Client: The target is a DUF5615 domain-containing protein from Halobacteria.

Target sequence: MRILCDQNVPAKYVAAFRDADGVTVATVEDELEHDTADAEIAAHAERNQWVVFTNDEDFFVAGGNHGLLLFDQIEDPQPGDIVQAAQQINEVYANPSEIVESIPGNWV

Starting binder: MEADNLIRWLRRLLRSRDPELIQRIARRILERILSDGDDDDDNEVYRELRRKLRLSEENKEFFKEVIESGDVDPMKEILEFFIEVLEQ

Computed backbone of the complex, before any changes:
Amino acid sequence: MRILCDQNVPAKYVAAFRDADGVTVATVEDELEHDTADAEIAAHAERNQWVVFTNDEDFFVAGGNHGLLLFDQIEDPQPGDIVQAAQQINEVYANPSEIVESIPGNWV
Amino acid sequence: MEADNLIRWLRRLLRSRDPELIQRIARRILERILSDGDDDDDNEVYRELRRKLRLSEENKEFFKEVIESGDVDPMKEILEFFIEVLEQ
Repeated sequence: MRILCDQNVPAKYVAAFRDADGVTVATVEDELEHDTADAEIAAHAERNQWVVFTNDEDFFVAGGNHGLLLFDQIEDPQPGDIVQAAQQINEVYANPSEIVESIPGNWV
Repeated sequence: MEADNLIRWLRRLLRSRDPELIQRIARRILERILSDGDDDDDNEVYRELRRKLRLSEENKEFFKEVIESGDVDPMKEILEFFIEVLEQ
């Protein structure tokens, strides 16, 4: 699973994805300029088969055809729960571009 | 191609295994459709959806009742209706 972390994703989640089996992770800063608009991030994710990981539940208005994983930053979920949820979602979805899920949610 | 993007997104959302996620996003969509869309930063996707729906007073009242109830099943039905409207 290819995961692109949005600009505001805490480093602990990025680090946890980097250690995870079957996960390729990048940040928007790795792939794009720091202040890239959401529409450009979505287009990049679509072209490169990234599943976007973000706390912005309105990110879908950016219009790209890419997977979306949402987390609630106020809940401050454990990084291990986030990774486990993403791995289980990857086993369920045949096409990553079809993913729209909240994690960890009910996956853990 | 904005209508096609919204159709794909709504279908993906409806397949989510998290009913609370569906509820939260459906509520946001319904609230924006019921507003007059008077903000300069209003998204073209919502303007297109409002235009195609041609909301009746009966539909508006039903959407308000669904928002107040918070029941995810009626919200899913409304999202399926939006897909049908956009495909016309």

Every structure and outcome here comes from a computational prediction, with nothing measured at the bench.

The first candidate changes binder arginine 28 to aspartate. What happens?

Consultant: Arg28, in helix 2, forms salt bridges with target Glu57 and Asp58. With the replacement, predicted affinity falls, and the starting design remains the baseline. No reliable bound structure emerges, but a negative charge facing those acidic residues probably turns attraction into repulsion.

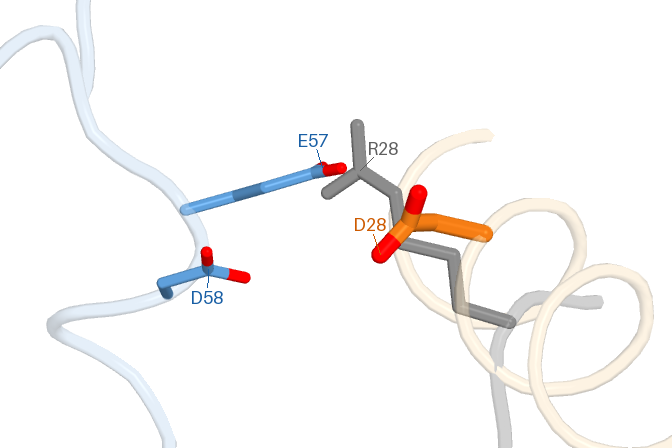
Arginine 28 to aspartate near target Glu57 and Asp58, with the old side chain gray, the new one orange and target residues blue. Dashes in these pictures mark polar contacts in a single prediction; the text goes by what most predictions agree on, which may be fewer bonds.

Client: What about tryptophan 9 to isoleucine, in the binder's first helix?

Consultant: Trp9 rests against a hydrophobic patch made of target Phe60, Leu68 and Val100. The modelled interaction gets much weaker, so Trp9 stays. The binder cannot be placed with confidence; perhaps the short, branched isoleucine fits this patch poorly.

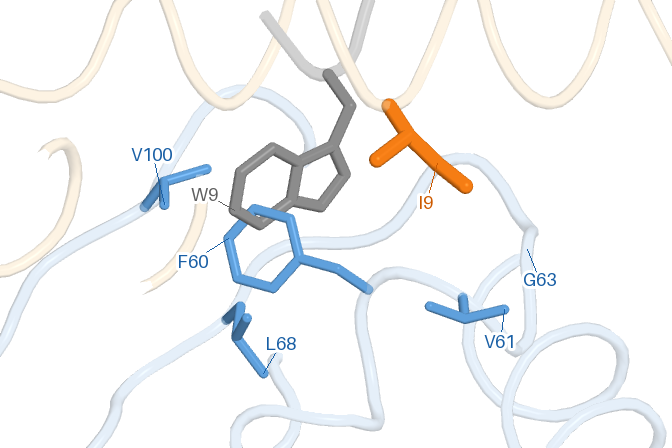
Tryptophan 9 to isoleucine, with target Phe60, Leu68 and Val100.

Client: And isoleucine 29 to alanine?

Consultant: Binder Ile29, in helix 2, leans on target Phe60. The replacement is computed to be unfavorable and is dropped. The new arrangement is uncertain, though a methyl group is probably too short to cover the ring.

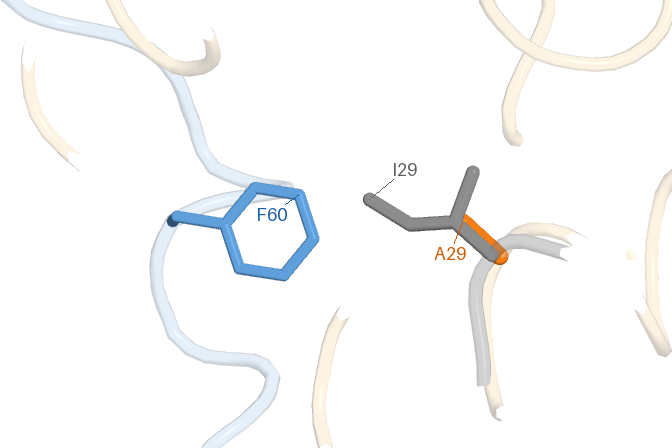
Isoleucine 29 to alanine beside target Phe60.

Client: How does tryptophan 9 to asparagine fare?

Consultant: This removes the large ring lying against target Phe60, Leu68 and Val100. Predicted affinity rises sharply, and this candidate becomes the baseline. Asn9 still touches Phe60 and hydrogen bonds to the backbone of target Gly63 and Gly64.

The binder also shifts: its Leu13 reaches target Phe60 and its Arg24 meets target Asn55 and Leu70, while its Ser16 and Arg17 lose their hydrogen bonds to target Glu101. The gain may come from the small amide pairing with the glycine loop, from the new seating, or both.

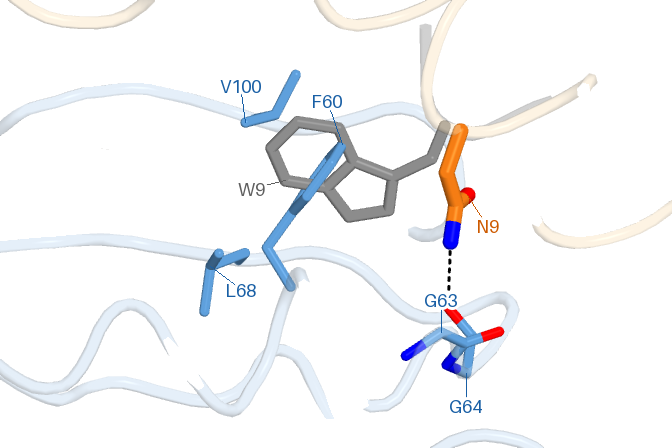
Tryptophan 9 to asparagine, with target Phe60, Gly63 and Gly64.

Client: What does aspartate 40 to threonine do?

Consultant: Asp40 lies in a binder loop with no persistent target contact. Predicted affinity is essentially unchanged, and the baseline keeps Asp40. Threonine finds no lasting partner either, which probably explains why losing the charge matters so little.

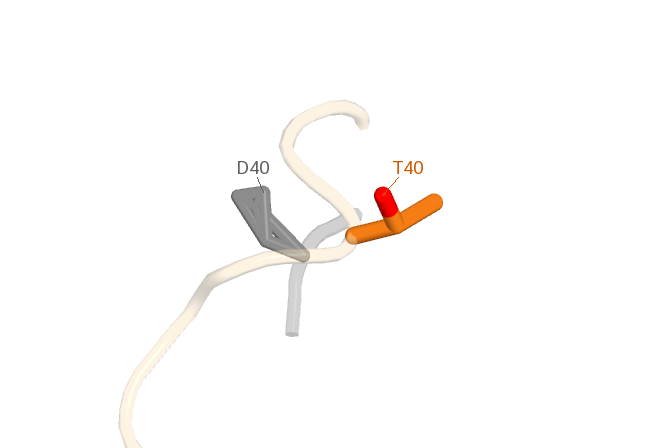
Aspartate 40 to threonine, with no target residue near enough to show.

Client: Suppose we change binder asparagine 9 to phenylalanine.

Consultant: Asn9 touches target Phe60 and bonds to the backbone at Gly63 and Gly64. The replacement is favored by the calculation, so Phe9 enters the baseline. Its ring gives up those hydrogen bonds and sits against target Phe60 and Val100.

The binder moves again, taking its Leu13 off Phe60, while its Ser16 bonds to target Val100 and Glu101 and its Arg17 backbone bonds to Glu101. A phenyl ring may fill the hydrophobic patch while letting that binder loop settle.

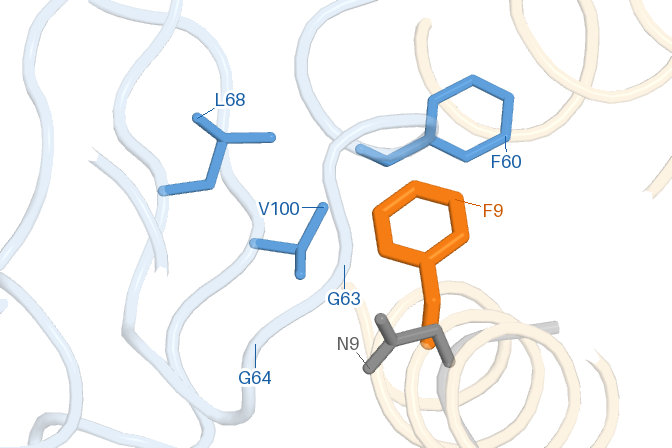
Asparagine 9 to phenylalanine, with target Phe60, Gly63, Gly64 and Val100.

Client: What comes of arginine 24 to tryptophan?

Consultant: Arg24, in binder helix 2, makes a salt bridge with target Glu57. This replacement is expected to hurt badly and is not kept. Trp24 lies against target Leu70, Phe71 and Ser102, and the binder shifts, bringing its Asn5 and Leu6 onto target Val61 but breaking its Ser16 bonds to target Val100 and Glu101. The new packing apparently cannot repay the lost charge pair and loop contacts.

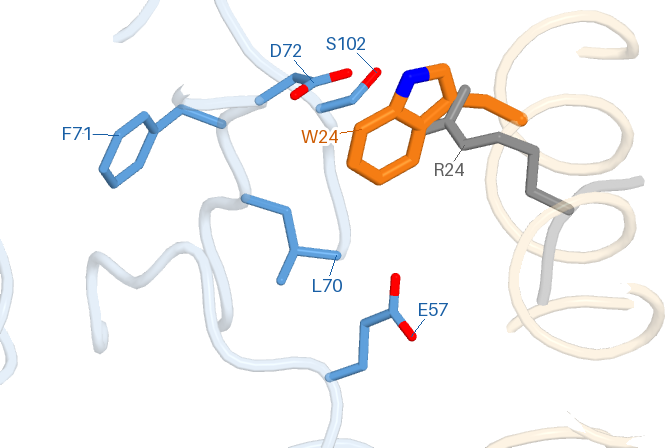
Arginine 24 to tryptophan, with target Glu57, Leu70, Phe71 and Ser102.

Client: And arginine 12 to isoleucine, in binder helix 1?

Consultant: Arg12 hydrogen bonds to target Asn65 and the backbone of His66 and Ser97, and lies along Glu98 and Val100. Predicted affinity falls steeply, so Arg12 stays. Isoleucine retains the packing but cannot make those hydrogen bonds. In the shifted complex, binder Arg8 picks up target Asn65, while binder Ser16 and Arg17 lose their bonds to target Glu101. Arginine's reach and polar tip both seem important here.

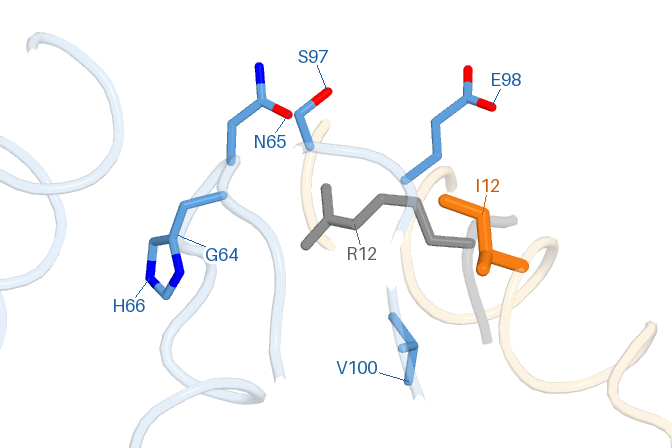
Arginine 12 to isoleucine, with target Asn65, His66, Ser97, Glu98 and Val100.

Client: How about phenylalanine 9 to alanine?

Consultant: Binder Phe9 spans target Phe60 and Val100. Alanine is strongly disfavored by the calculation, and the baseline holds. There is no dependable structure to inspect, but removing the ring likely leaves the patch uncovered without offering hydrogen bonds in return.

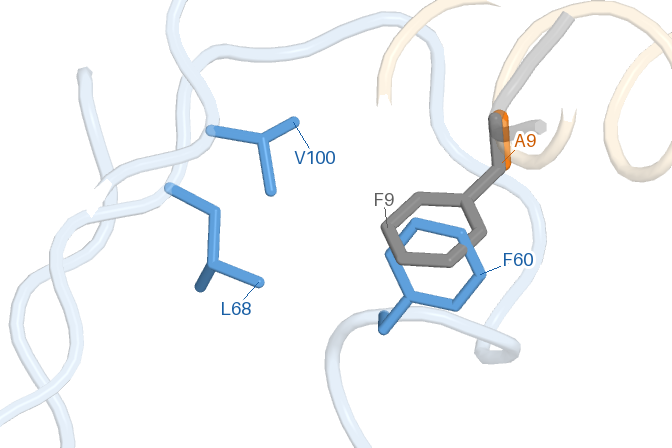
Phenylalanine 9 to alanine, with target Phe60, Leu68 and Val100.

Client: What happens with tyrosine 46 to isoleucine?

Consultant: Tyr46, in binder helix 3, only grazes target Phe60 and Val61. The modelled interaction stays about as strong, and the replacement is not adopted. Ile46 has no consistent target contact, although binder Asn5 gains a hydrogen bond to the backbone of target Gly63. Tyrosine's light touch apparently contributes little overall.

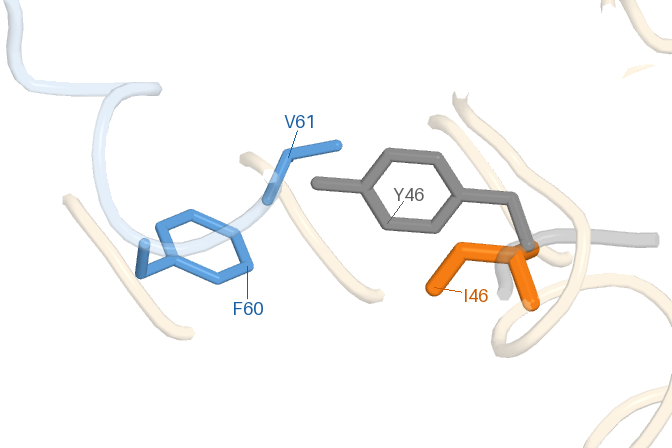
Tyrosine 46 to isoleucine near target Phe60 and Val61.

Client: And tyrosine 46 to phenylalanine?

Consultant: This takes the hydroxyl off the same ring at the edge of target Phe60 and Val61. The modelled interaction gets stronger, and Phe46 joins the baseline. It still only brushes those residues. The bond from binder Asn5 to target Gly63 appears again, but it brought no gain with isoleucine, so the contacts do not explain this result.

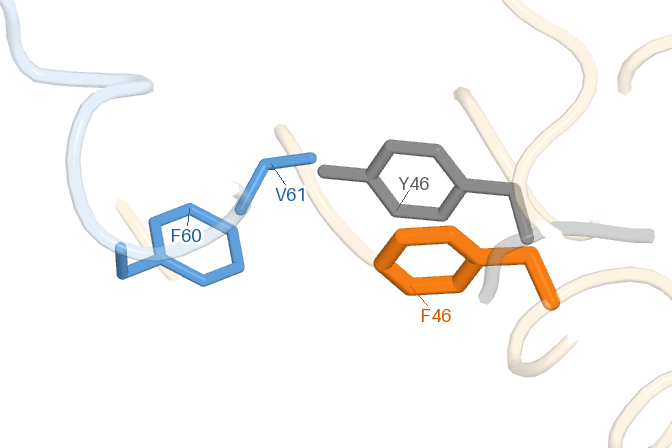
Tyrosine 46 to phenylalanine near target Phe60 and Val61.

Client: What if we change binder arginine 28 to phenylalanine?

Consultant: In this baseline, Arg28 lies against target Glu57 and forms a salt bridge with Asp58. The replacement is computed to be unfavorable, so Arg28 remains. Phe28 contacts target Asp58, Phe60 and Val61, but the salt bridge is gone, as is the one from binder Arg32 to Asp58. Together with the aspartate result, this suggests the position needs a positive charge.

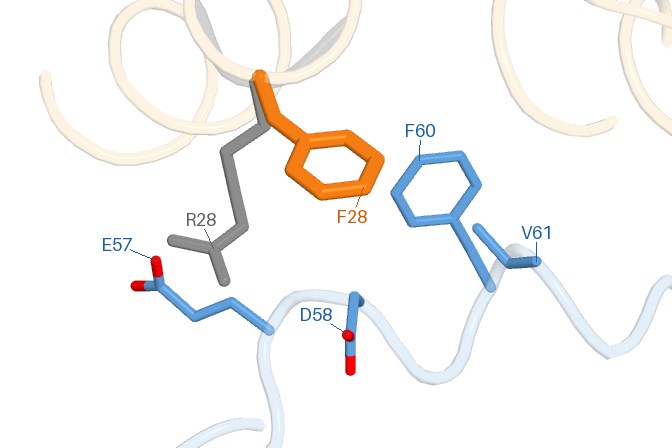
Arginine 28 to phenylalanine, with target Glu57, Asp58, Phe60 and Val61.

Client: With Phe46 in the binder, what does phenylalanine 9 to asparagine do?

Consultant: Phe9 still covers target Phe60 and Val100. Predicted affinity falls a long way, and Phe9 is retained. Asn9 touches Phe60, this time without bonding to the glycine loop. The binder shifts, and its Asn5, Arg12 and Ser16 lose hydrogen bonds to target Gly63, Asn65 and Val100, respectively. Asparagine's earlier advantage over tryptophan may have depended on a particular seating.

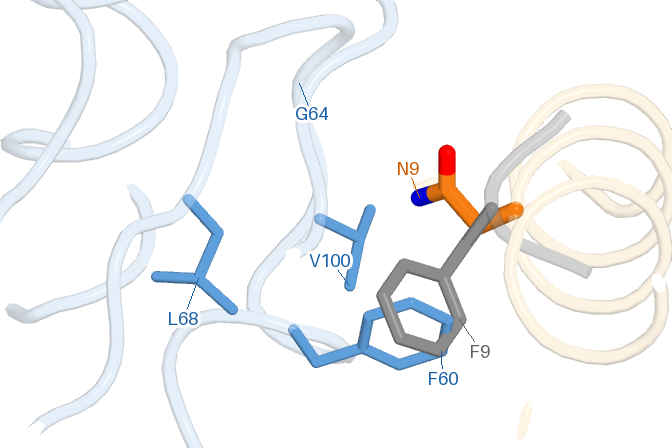
Phenylalanine 9 to asparagine, with target Phe60, Gly64 and Val100.

Client: How does asparagine 5 to aspartate compare?

Consultant: Asn5, in binder helix 1, touches target Gly63 and hydrogen bonds to its backbone. The replacement is computed to be roughly neutral, leaving the baseline as it is. Asp5 stays against Gly63 without the bond, and binder Met1 gains contact with target Phe60. That hydrogen bond seems dispensable.

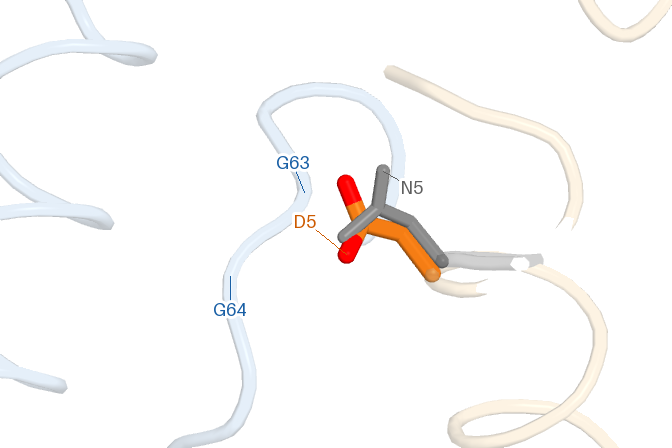
Asparagine 5 to aspartate beside target Gly63 and Gly64.

Client: What about binder phenylalanine 9 to histidine?

Consultant: That swaps out the phenyl ring resting on target Phe60 and Val100. The modelled interaction gets far weaker, so Phe9 stays. The complex is too uncertain to assign contacts. Histidine's smaller, more polar ring may reproduce neither phenylalanine's packing nor the bonding geometry asparagine once found.

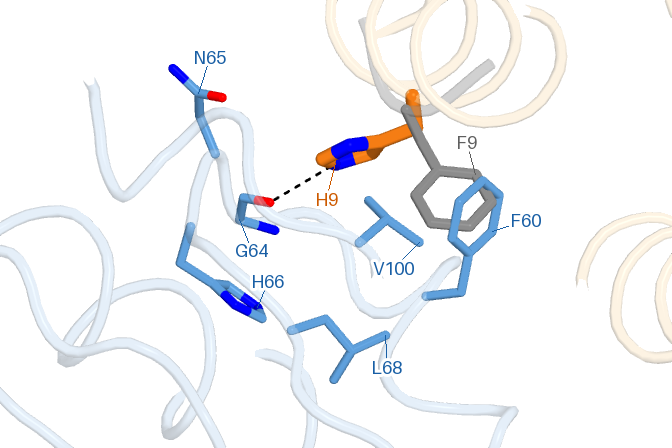
Phenylalanine 9 to histidine, with target Phe60, Leu68 and Val100.

Client: And arginine 15 to glutamine?

Consultant: Arg15, in binder helix 1, makes only glancing contact with target Tyr93 and Glu98. The replacement is expected neither to help nor to hurt, and is not carried forward. Gln15 skims the same residues and target Glu101, suggesting a peripheral position where charge matters little.

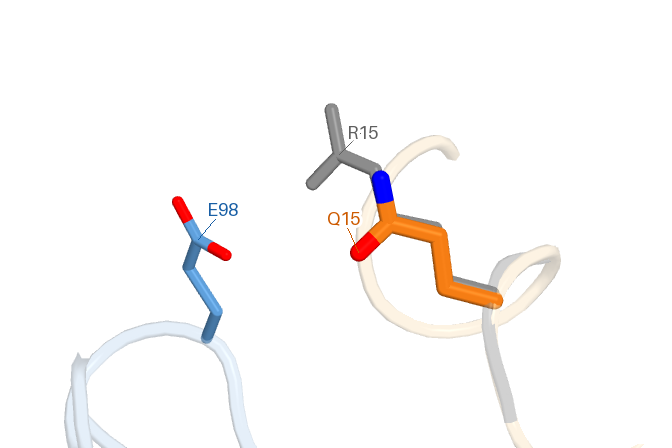
Arginine 15 to glutamine near target Glu98.

Client: Which design comes out best overall?

Consultant: The one combining tryptophan 9 to phenylalanine with tyrosine 46 to phenylalanine. Its predicted affinity is far above that of the starting design, and its interface is modelled with confidence.

Final binder: MEADNLIRFLRRLLRSRDPELIQRIARRILERILSDGDDDDDNEVFRELRRKLRLSEENKEFFKEVIESGDVDPMKEILEFFIEVLEQ

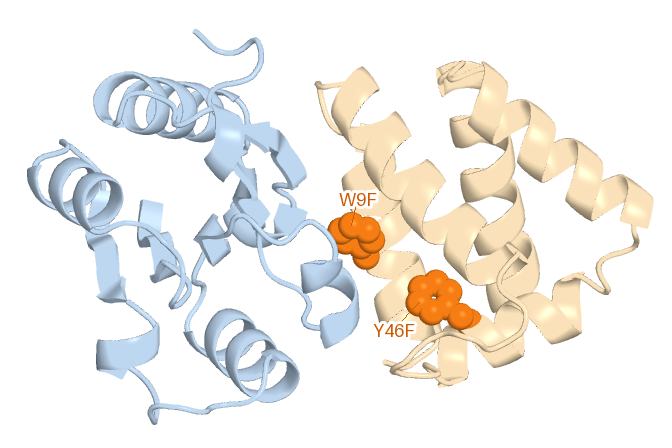
The final complex, with the target pale blue, the binder pale orange and side chains that differ from the start as orange spheres.

Client: So what does this target want from a binder?

Consultant: The predictions favor a hydrophobic center flanked by polar contacts. At binder position 9, phenylalanine against target Phe60 and Val100 does best of the residues tried, with asparagine a less favored alternative. Position 29 appears to need a nonpolar side chain large enough to reach Phe60, such as isoleucine.

Around that center, the calculation favors binder Arg12 for hydrogen bonds to the target backbone, and binder Arg24 and Arg28 facing the target's acidic Glu57 and Asp58. In the best design, binder Arg32 also pairs with Asp58, and binder Ser16, Arg17 and Leu21 engage the target strand around Glu101, though none of these is tested directly.

At the binder's edges, phenylalanine is preferred at 46 for unclear reasons, while positions 5, 15 and 40 tolerate the replacements tried. The predictions argue against isoleucine, alanine or histidine at 9, alanine at 29, a negative charge at 28, and trading the arginines at 12, 24 or 28 for hydrophobic side chains, even when these find new surface to touch.